The nanobody covered a patch of a GrpB family protein from Alphaproteobacteria made up of a helix, the loop after it and the edge of a β-strand. The helix offered a hydrophobic centre flanked by charged side chains.

Target sequence: MVELTEHAPEWADQFEDEALRISRVLGDNLTSIHHIGSTAVPGLVAKPIIDLMAEVASLEACDQAQPAMQLLGYEAMGAYGIPGRRYFRKFNADRRRTHHLHVFLNGSDHAIRHLAFRDYLIAHPETAGEYGNLKRKLSKIDGGDWDSYVSGKEKFINSTERLALTWVAGRGE

Starting nanobody: QVQLVESGGGLVQAGGSLRLSCAASGSSGKGRVMGWYRQAPGKQRELVAAITSKGTIYYADSVKGRFTLSRDNAKNTVYLQMNSLKPEDTAVYYCNVLNNYRYWGQGTQVTVSS

Predicted starting complex, target first:
């Protein structure tokens, strides 16, 4: 079952609290940490899971931090299908996912794509609205099974990401 | 790129007090998590205290009850009042904001003599 929540202003605060906890664990290895994903886009309906993205100087040092990340409640998932990523999931006491952490090397194309996608949707509320409507439609199909929900969004995400990357390139000079 | 300048360090006897200041240039500190870090020789830089956009304050266990963090939004400045200082507080103190960890200032030296 996929449950969607209307955008909550508190998600930005939840990001800041968690980013601070993660920064204590990653220490000098951490060079940036960002709120990404749908919870970072005002007005966009989302699952209430805070997606964070960190850029680090060393993935090896990130791997060495896994025991400390576990003390914060994170499960280390390795690359989880994306080469050059370290992926972590955090659960609350009710065993519901509350946070996802994506870790990349400084300057990774994956990090750039995540930021471009977020920034594009923030700057284009009409596109964010279309995305929200797509999510609502997909969440109601036949009990909202997870694989169908994810695959149904894929075309929108891929095309929008391409637009976002072009748009960012035109802005950044 | 955010410019942050630390000041207020010095030499003080154990049990003494110091107040550190961190001035951010432009709008660097507005609406951001700001924090103080310290690094003793041969050790990693560690978070000492931080304040979130909403004003929630975190302190490392080693400084709770002795250090007080405050923010002056009008001056874009964060202060760390350090009381009851101990020799183990000796370090270079740095300030920074969330998402600026690629760039660190020179810091301000705090030396606590026994």
């Amino acid at each position: 079952m996929v449950e969607l929540t209307e955008h909550a202003p508190e998600w930005a605060d939840q990001f800041e609290d968690e980013a601070l906890r993660i920064s204590r664990v990653l220490g000098d290895n951490l060079t940036s940490i960002h709120h990404i994903g749908s919870t970072a886009v005002p007005g966009l309906v989302a699952k209430p899971i805070i997606d964070l993205m960190a850029e680090v100087a060393s993935l090896e040092a990130c791997d060495q931090a896994q025991p400390a990340m576990q003390l914060l409640g994170y499960e280390a998932m390795g690359a989880y299908g994306i080469p050059g990523r370290r992926y972590f999931r955090k659960f609350n006491a009710d065993r519901r996912r509350t946070h996802h952490l994506h870790v990349f090397l400084n300057g990774s194309d994956h990090a750039i794509r995540h930021l471009a996608f977020r920034d594009y949707l923030i700057a284009h509320p009409e596109t964010a609205g279309e995305y929200g409507n797509l999510k609502r439609k997909l969440s109601k199909i036949d009990g909202g099974d997870w694989d169908s929900y994810v695959s149904g969004k894929e075309k929108f995400i891929n095309s929008t990401e391409r637009l976002a990357l072009t748009w960012v390139a035109g802005r950044g000079e | 790129q955010v410019q942050l300048v630390e000041s207020g360090g010095g030499l003080v006897q154990a049990g003494g007090s110091l107040r550190l200041s961190c001035a951010a240039s432009g709008s660097s500190g507005k609406g951001r998590v700001m924090g103080w870090y310290r690094q003793a020789p041969g050790k990693q830089r560690e978070l000492v205290a931080a304040i979130t956009s909403k004003g929630t304050i975190y302190y490392a266990d080693s400084v709770k009850g002795r250090f007080t963090l405050s923010r002056d939004n009008a001056k874009n400045t964060v202060y760390l009042q350090m009381n009851s200082l101990k020799p183990e507080d000796t370090a270079v103190y740095y300030c920074n904001v969330l998402n600026n960890y690629r760039y660190w200032g020179q810091g301000t030296q705090v030396t606590v003599s026994s």

All structures and outcomes here are computed predictions, plausible but never checked by experiment. Numbering is sequential along each chain, not by an antibody scheme, and residues belong to the binder unless attributed to the target.

Initially, V33, A50 and L98 covered target A19 and L20, while S53 and K54 engaged target E16 and D13. L47 and Y58 rested against target R24, R45 paired with target D28, and CDR3 lay along the strand.

The first candidate, V33→L + Y58→D, was predicted to bind more weakly. D58 in CDR2 formed a salt bridge with target R24 and touched target L20, but L33 in CDR1 lost valine's contact with that leucine. Poorer packing may have outweighed the new charge pair.

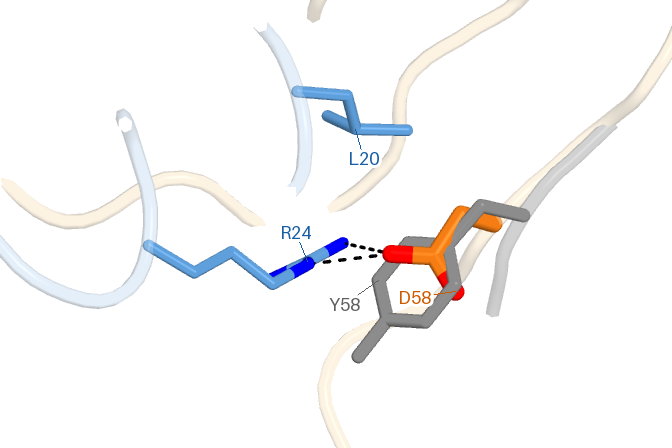
Y58→D beside target L20 and R24, with the old side chain gray, the new one orange and target residues blue. In every panel, a dashed line is a polar contact in that particular model; the discussion ignores those that don't recur across predictions.

With V33→I + L98→R, predicted affinity fell sharply. The complex could not be modelled reliably. L98 in CDR3 had sat against target F15, A19 and I33, a hydrophobic patch probably ill suited to arginine's charge.

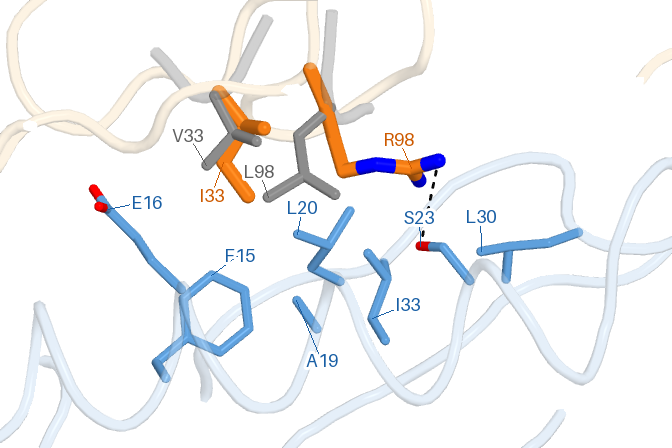
V33→I + L98→R among target F15, A19, L20 and I33.

V33→D + L98→G also made predicted binding much weaker. No dependable binding mode emerged. Both edits removed hydrophobic side chains from the centre of the interface, and the aspartate would plausibly have repelled target E16.

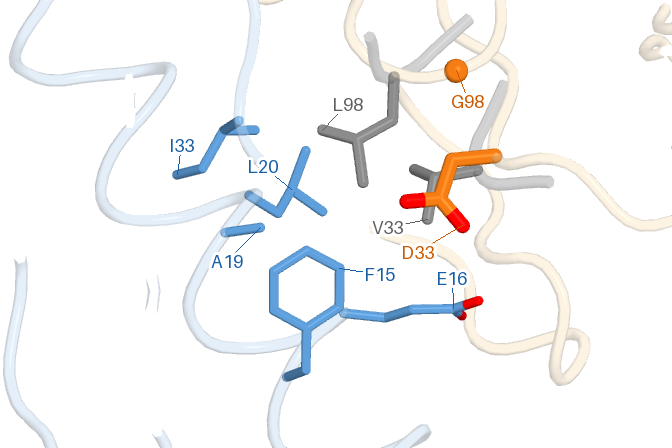
V33→D + L98→G laid onto the parent's pose, near target F15, E16, A19 and L20.

V33→I + Y58→D was predicted to bind more tightly and became the parent sequence. I33 kept valine's contacts with target E16 and L20 and added target A19, while D58 paired with target R24. The binder shifted, bringing T52 onto the helix and the Y59 backbone to target R24, while L98 left target F15 and A19. In this pose, N100 and R102 made backbone hydrogen bonds with the strand. Only residue 33 distinguished this candidate from the first, suggesting that β-branched isoleucine fitted the helix better than leucine.

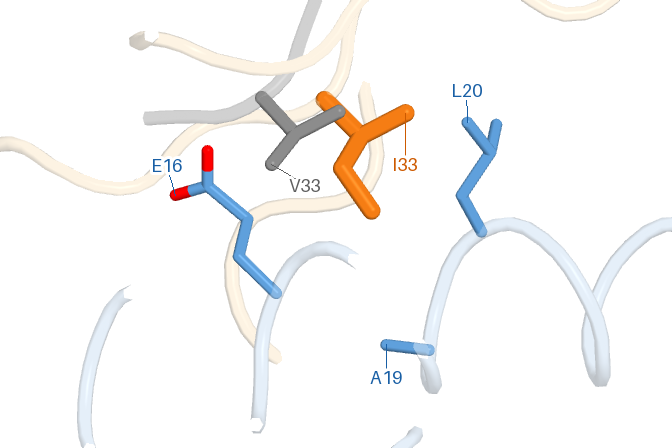
V33→I against target E16, A19 and L20.

I33→D + Y101→L was predicted to destabilize the complex severely. D33 put a negative charge close to target E16, a likely source of repulsion. The pose moved, residue 101 exchanged target S32 and H34 for target L30 and T31, and N100 lost its backbone bond to target I33.

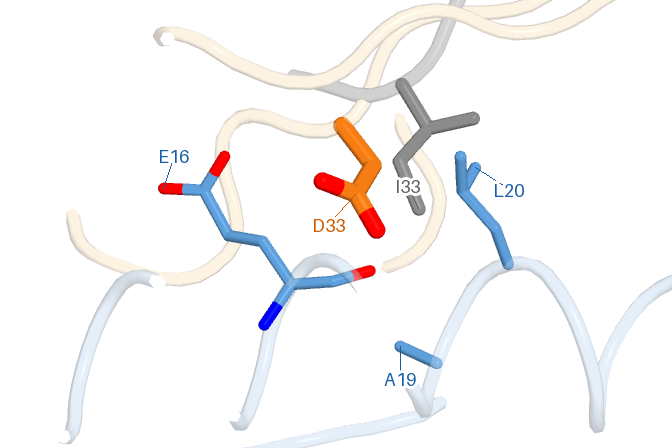
I33→D beside target E16, A19 and L20.

Predicted binding was weaker with Y101→H + R102→Q. R102 had hydrogen-bonded to the backbone of target G27 and T31, whereas Q102 merely lay against target T31 and N106. H101 took over the bond to target T31, but the binder shifted and lost both the R45 salt bridge and the N100 backbone bond, which may explain the decline.

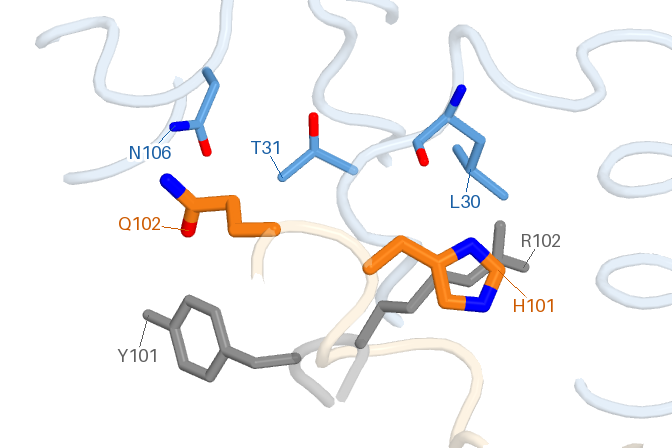
Y101→H + R102→Q near target L30, T31 and N106, with the parent laid onto the new pose.

For D58→Y + R102→W, predicted affinity fell steeply. Restoring tyrosine gave up the salt bridge to target R24 for a hydrogen bond to target D17. W102 settled farther along the strand, at target S32 to H34, and R45 lost its pairing with target D28. New contacts in the shifted pose apparently did not compensate.

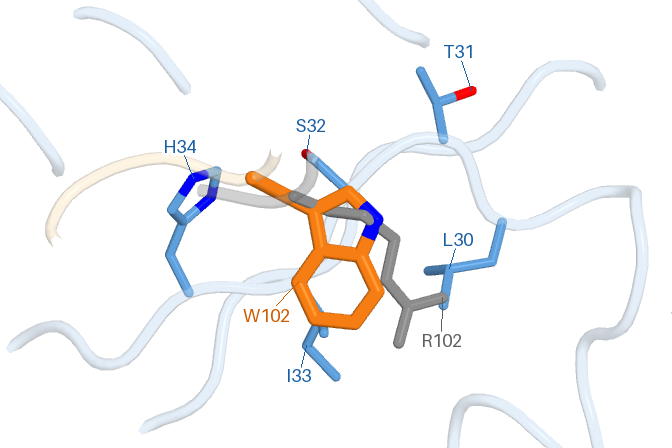
R102→W along target L30 to H34, with the parent laid onto the new pose.

A50→M + R102→S was predicted to bind more weakly. M50 reached target L20, which alanine had only grazed, and S102 kept the backbone bond to target T31. However, the bond to target G27 disappeared, as did the R45 salt bridge and the Y59 hydrogen bond. These polar links may have been worth more than the added packing.

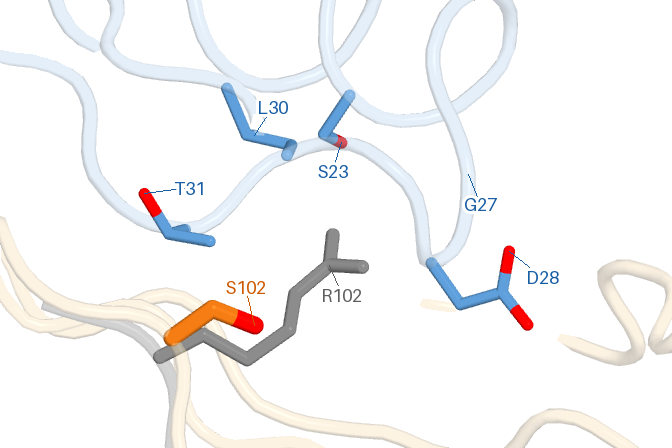
R102→S near target G27, D28, L30 and T31.

Predicted affinity rose with L98→I + N100→G, and this candidate became the parent sequence. The contacts did not clearly explain why: I98 only brushed the target, and G100 kept the backbone bond to target I33 while losing contact with target H34. G31 gained a backbone hydrogen bond to target E16. Glycine may have eased the loop's fit against the strand, but neither edit was tested alone.

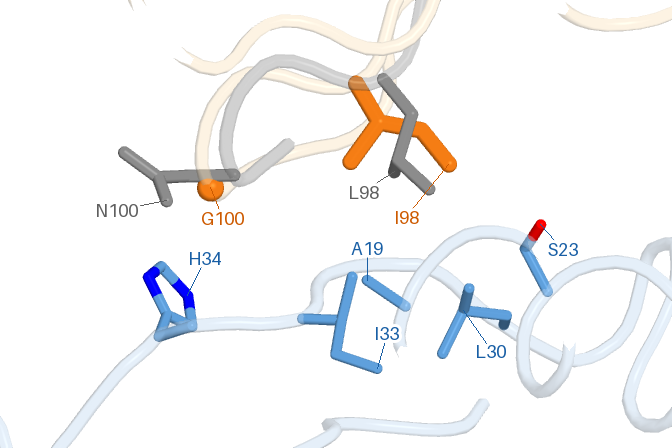
L98→I + N100→G near target S23, L30, I33 and H34.

K54→D + R102→Y left predicted binding far weaker. The binder could not be placed with confidence, so only the old contacts offered clues. Reversing the charge of K54 would have turned a salt bridge with target D13 into likely repulsion, and tyrosine probably could not reproduce arginine's bonds to the backbone of target G27 and L30.

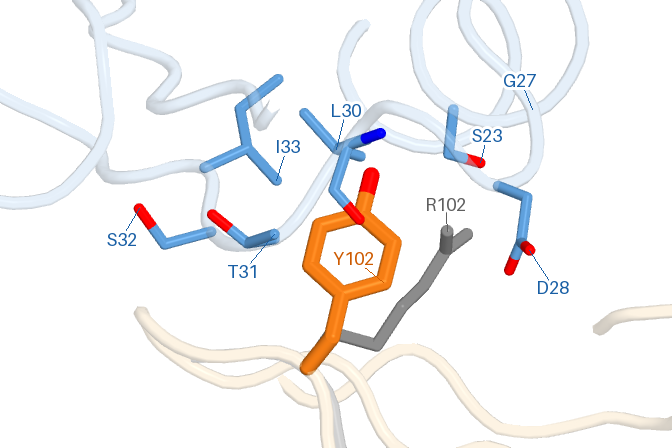
R102→Y laid onto the parent's pose, near target G27, D28, L30 and T31.

With I51→L + T56→V, predicted affinity was essentially unchanged, and the parent sequence was retained. Residue 51 had little contact with the target in either form. V56 could not make threonine's hydrogen bond to target D17, and G31 lost its bond to target E16, suggesting that neither bond was essential.

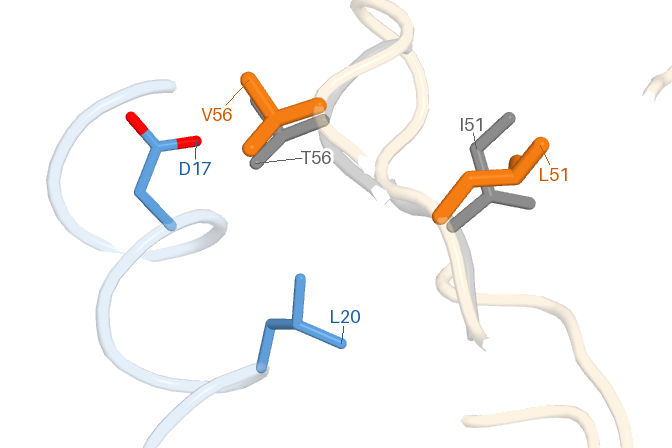
I51→L + T56→V near target D17 and L20.

A50→I + G100→N was predicted to destabilize the complex. The contacts gave no evident reason, since I50 gained packing against target L20 and N100 recovered target H34 while keeping its backbone bond. Bulk at 50, the loss of glycine's flexibility, or both may have been responsible.

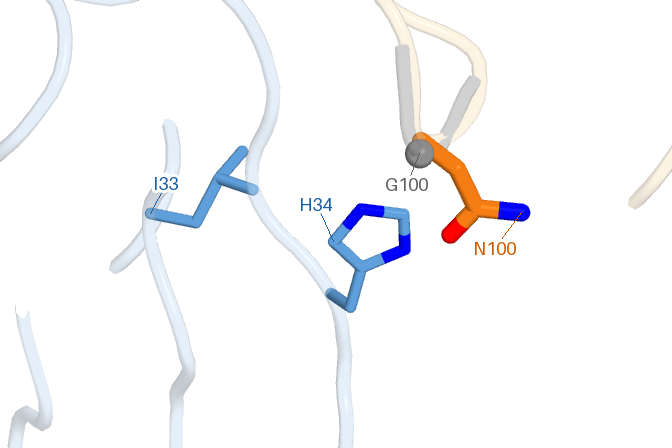
G100→N beside target I33 and H34.

A50→T + S53→T made no appreciable difference to predicted binding and was not carried forward. T50, like alanine, only skimmed target L20. T53 preserved both the backbone and side-chain hydrogen bonds to target E16, consistent with either hydroxyl residue serving there.

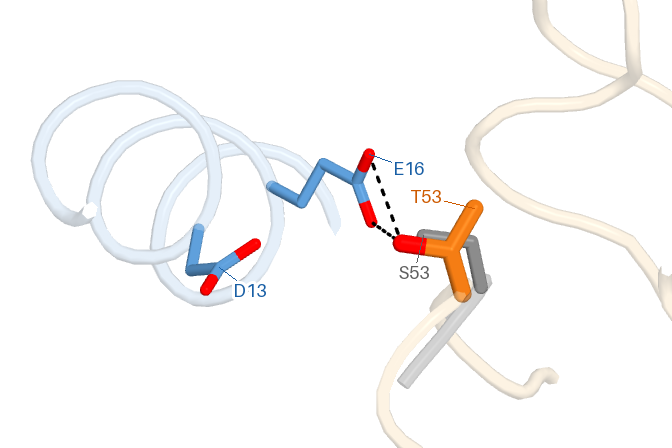
S53→T beside target D13 and E16.

Predicted affinity fell with I57→M + R102→P. Residue 57 was marginal to the interface before and after. P102 still touched target T31 but, lacking both a backbone NH and arginine's side-chain donors, lost the hydrogen bonds to target G27, L30 and T31, making it the likelier cause. The backbone bonds from G31 and Y59 also disappeared.

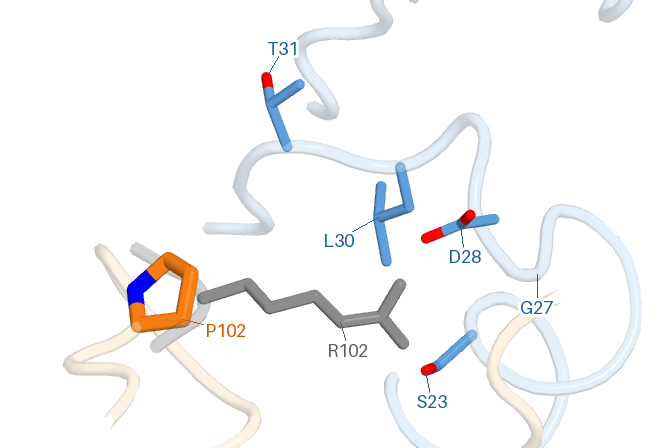
R102→P near target G27, L30 and T31.

G31→R + G100→L was predicted to bind more weakly. R31 formed salt bridges with target D13 and E16, but L100 lost the backbone bond to target I33, and binder I33 slipped off target A19. The new charge pairs apparently could not offset a looser fit on the strand and helix.

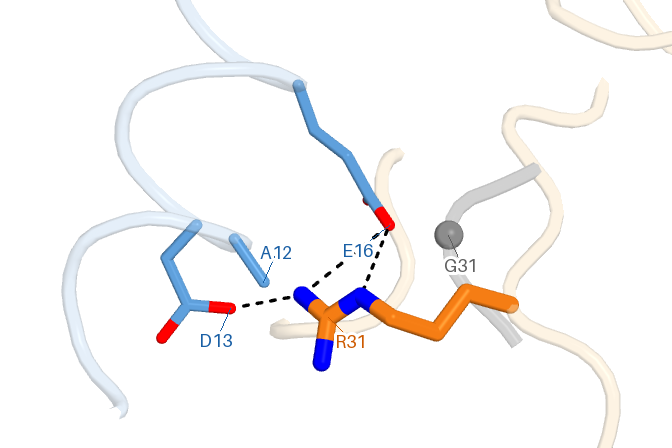
G31→R near target A12, D13 and E16.

The best design carried V33→I + Y58→D + L98→I + N100→G, and its predicted binding was much stronger than that of the starting nanobody.

Final sequence: QVQLVESGGGLVQAGGSLRLSCAASGSSGKGRIMGWYRQAPGKQRELVAAITSKGTIDYADSVKGRFTLSRDNAKNTVYLQMNSLKPEDTAVYYCNVINGYRYWGQGTQVTVSS

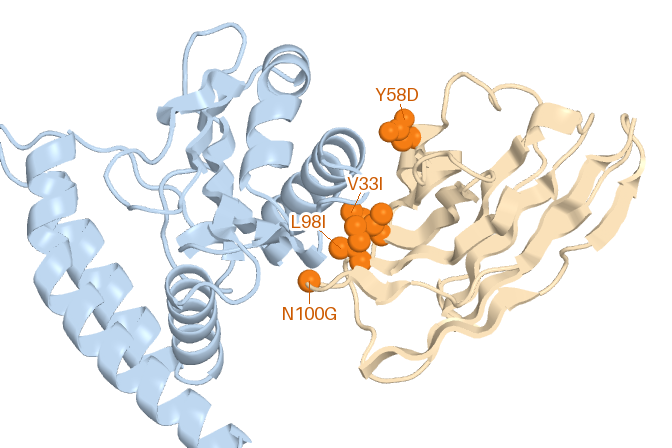
The final complex, with the target pale blue, the binder pale orange and side chains that differ from the start as orange spheres.

On the helix, the predictions favored isoleucine at 33 over target A19 and L20, surrounded by complementary polar groups: K54 for target D13, serine or threonine at 53 for target E16, and D58 for target R24. On the loop and strand, they favored R45 against target D28 and a CDR3 that bonded to the target's backbone through G100 and R102, with a hydrophobic residue at 98. Positions 51 and 56 tolerated conservative edits.

Because edits came in pairs, most individual preferences remained inferences. Every candidate that replaced R102 had weaker predicted binding. The predictions also argued against aspartate or leucine at 33, an acid at 54, arginine or glycine at 98, and bulky side chains at 50 or 100.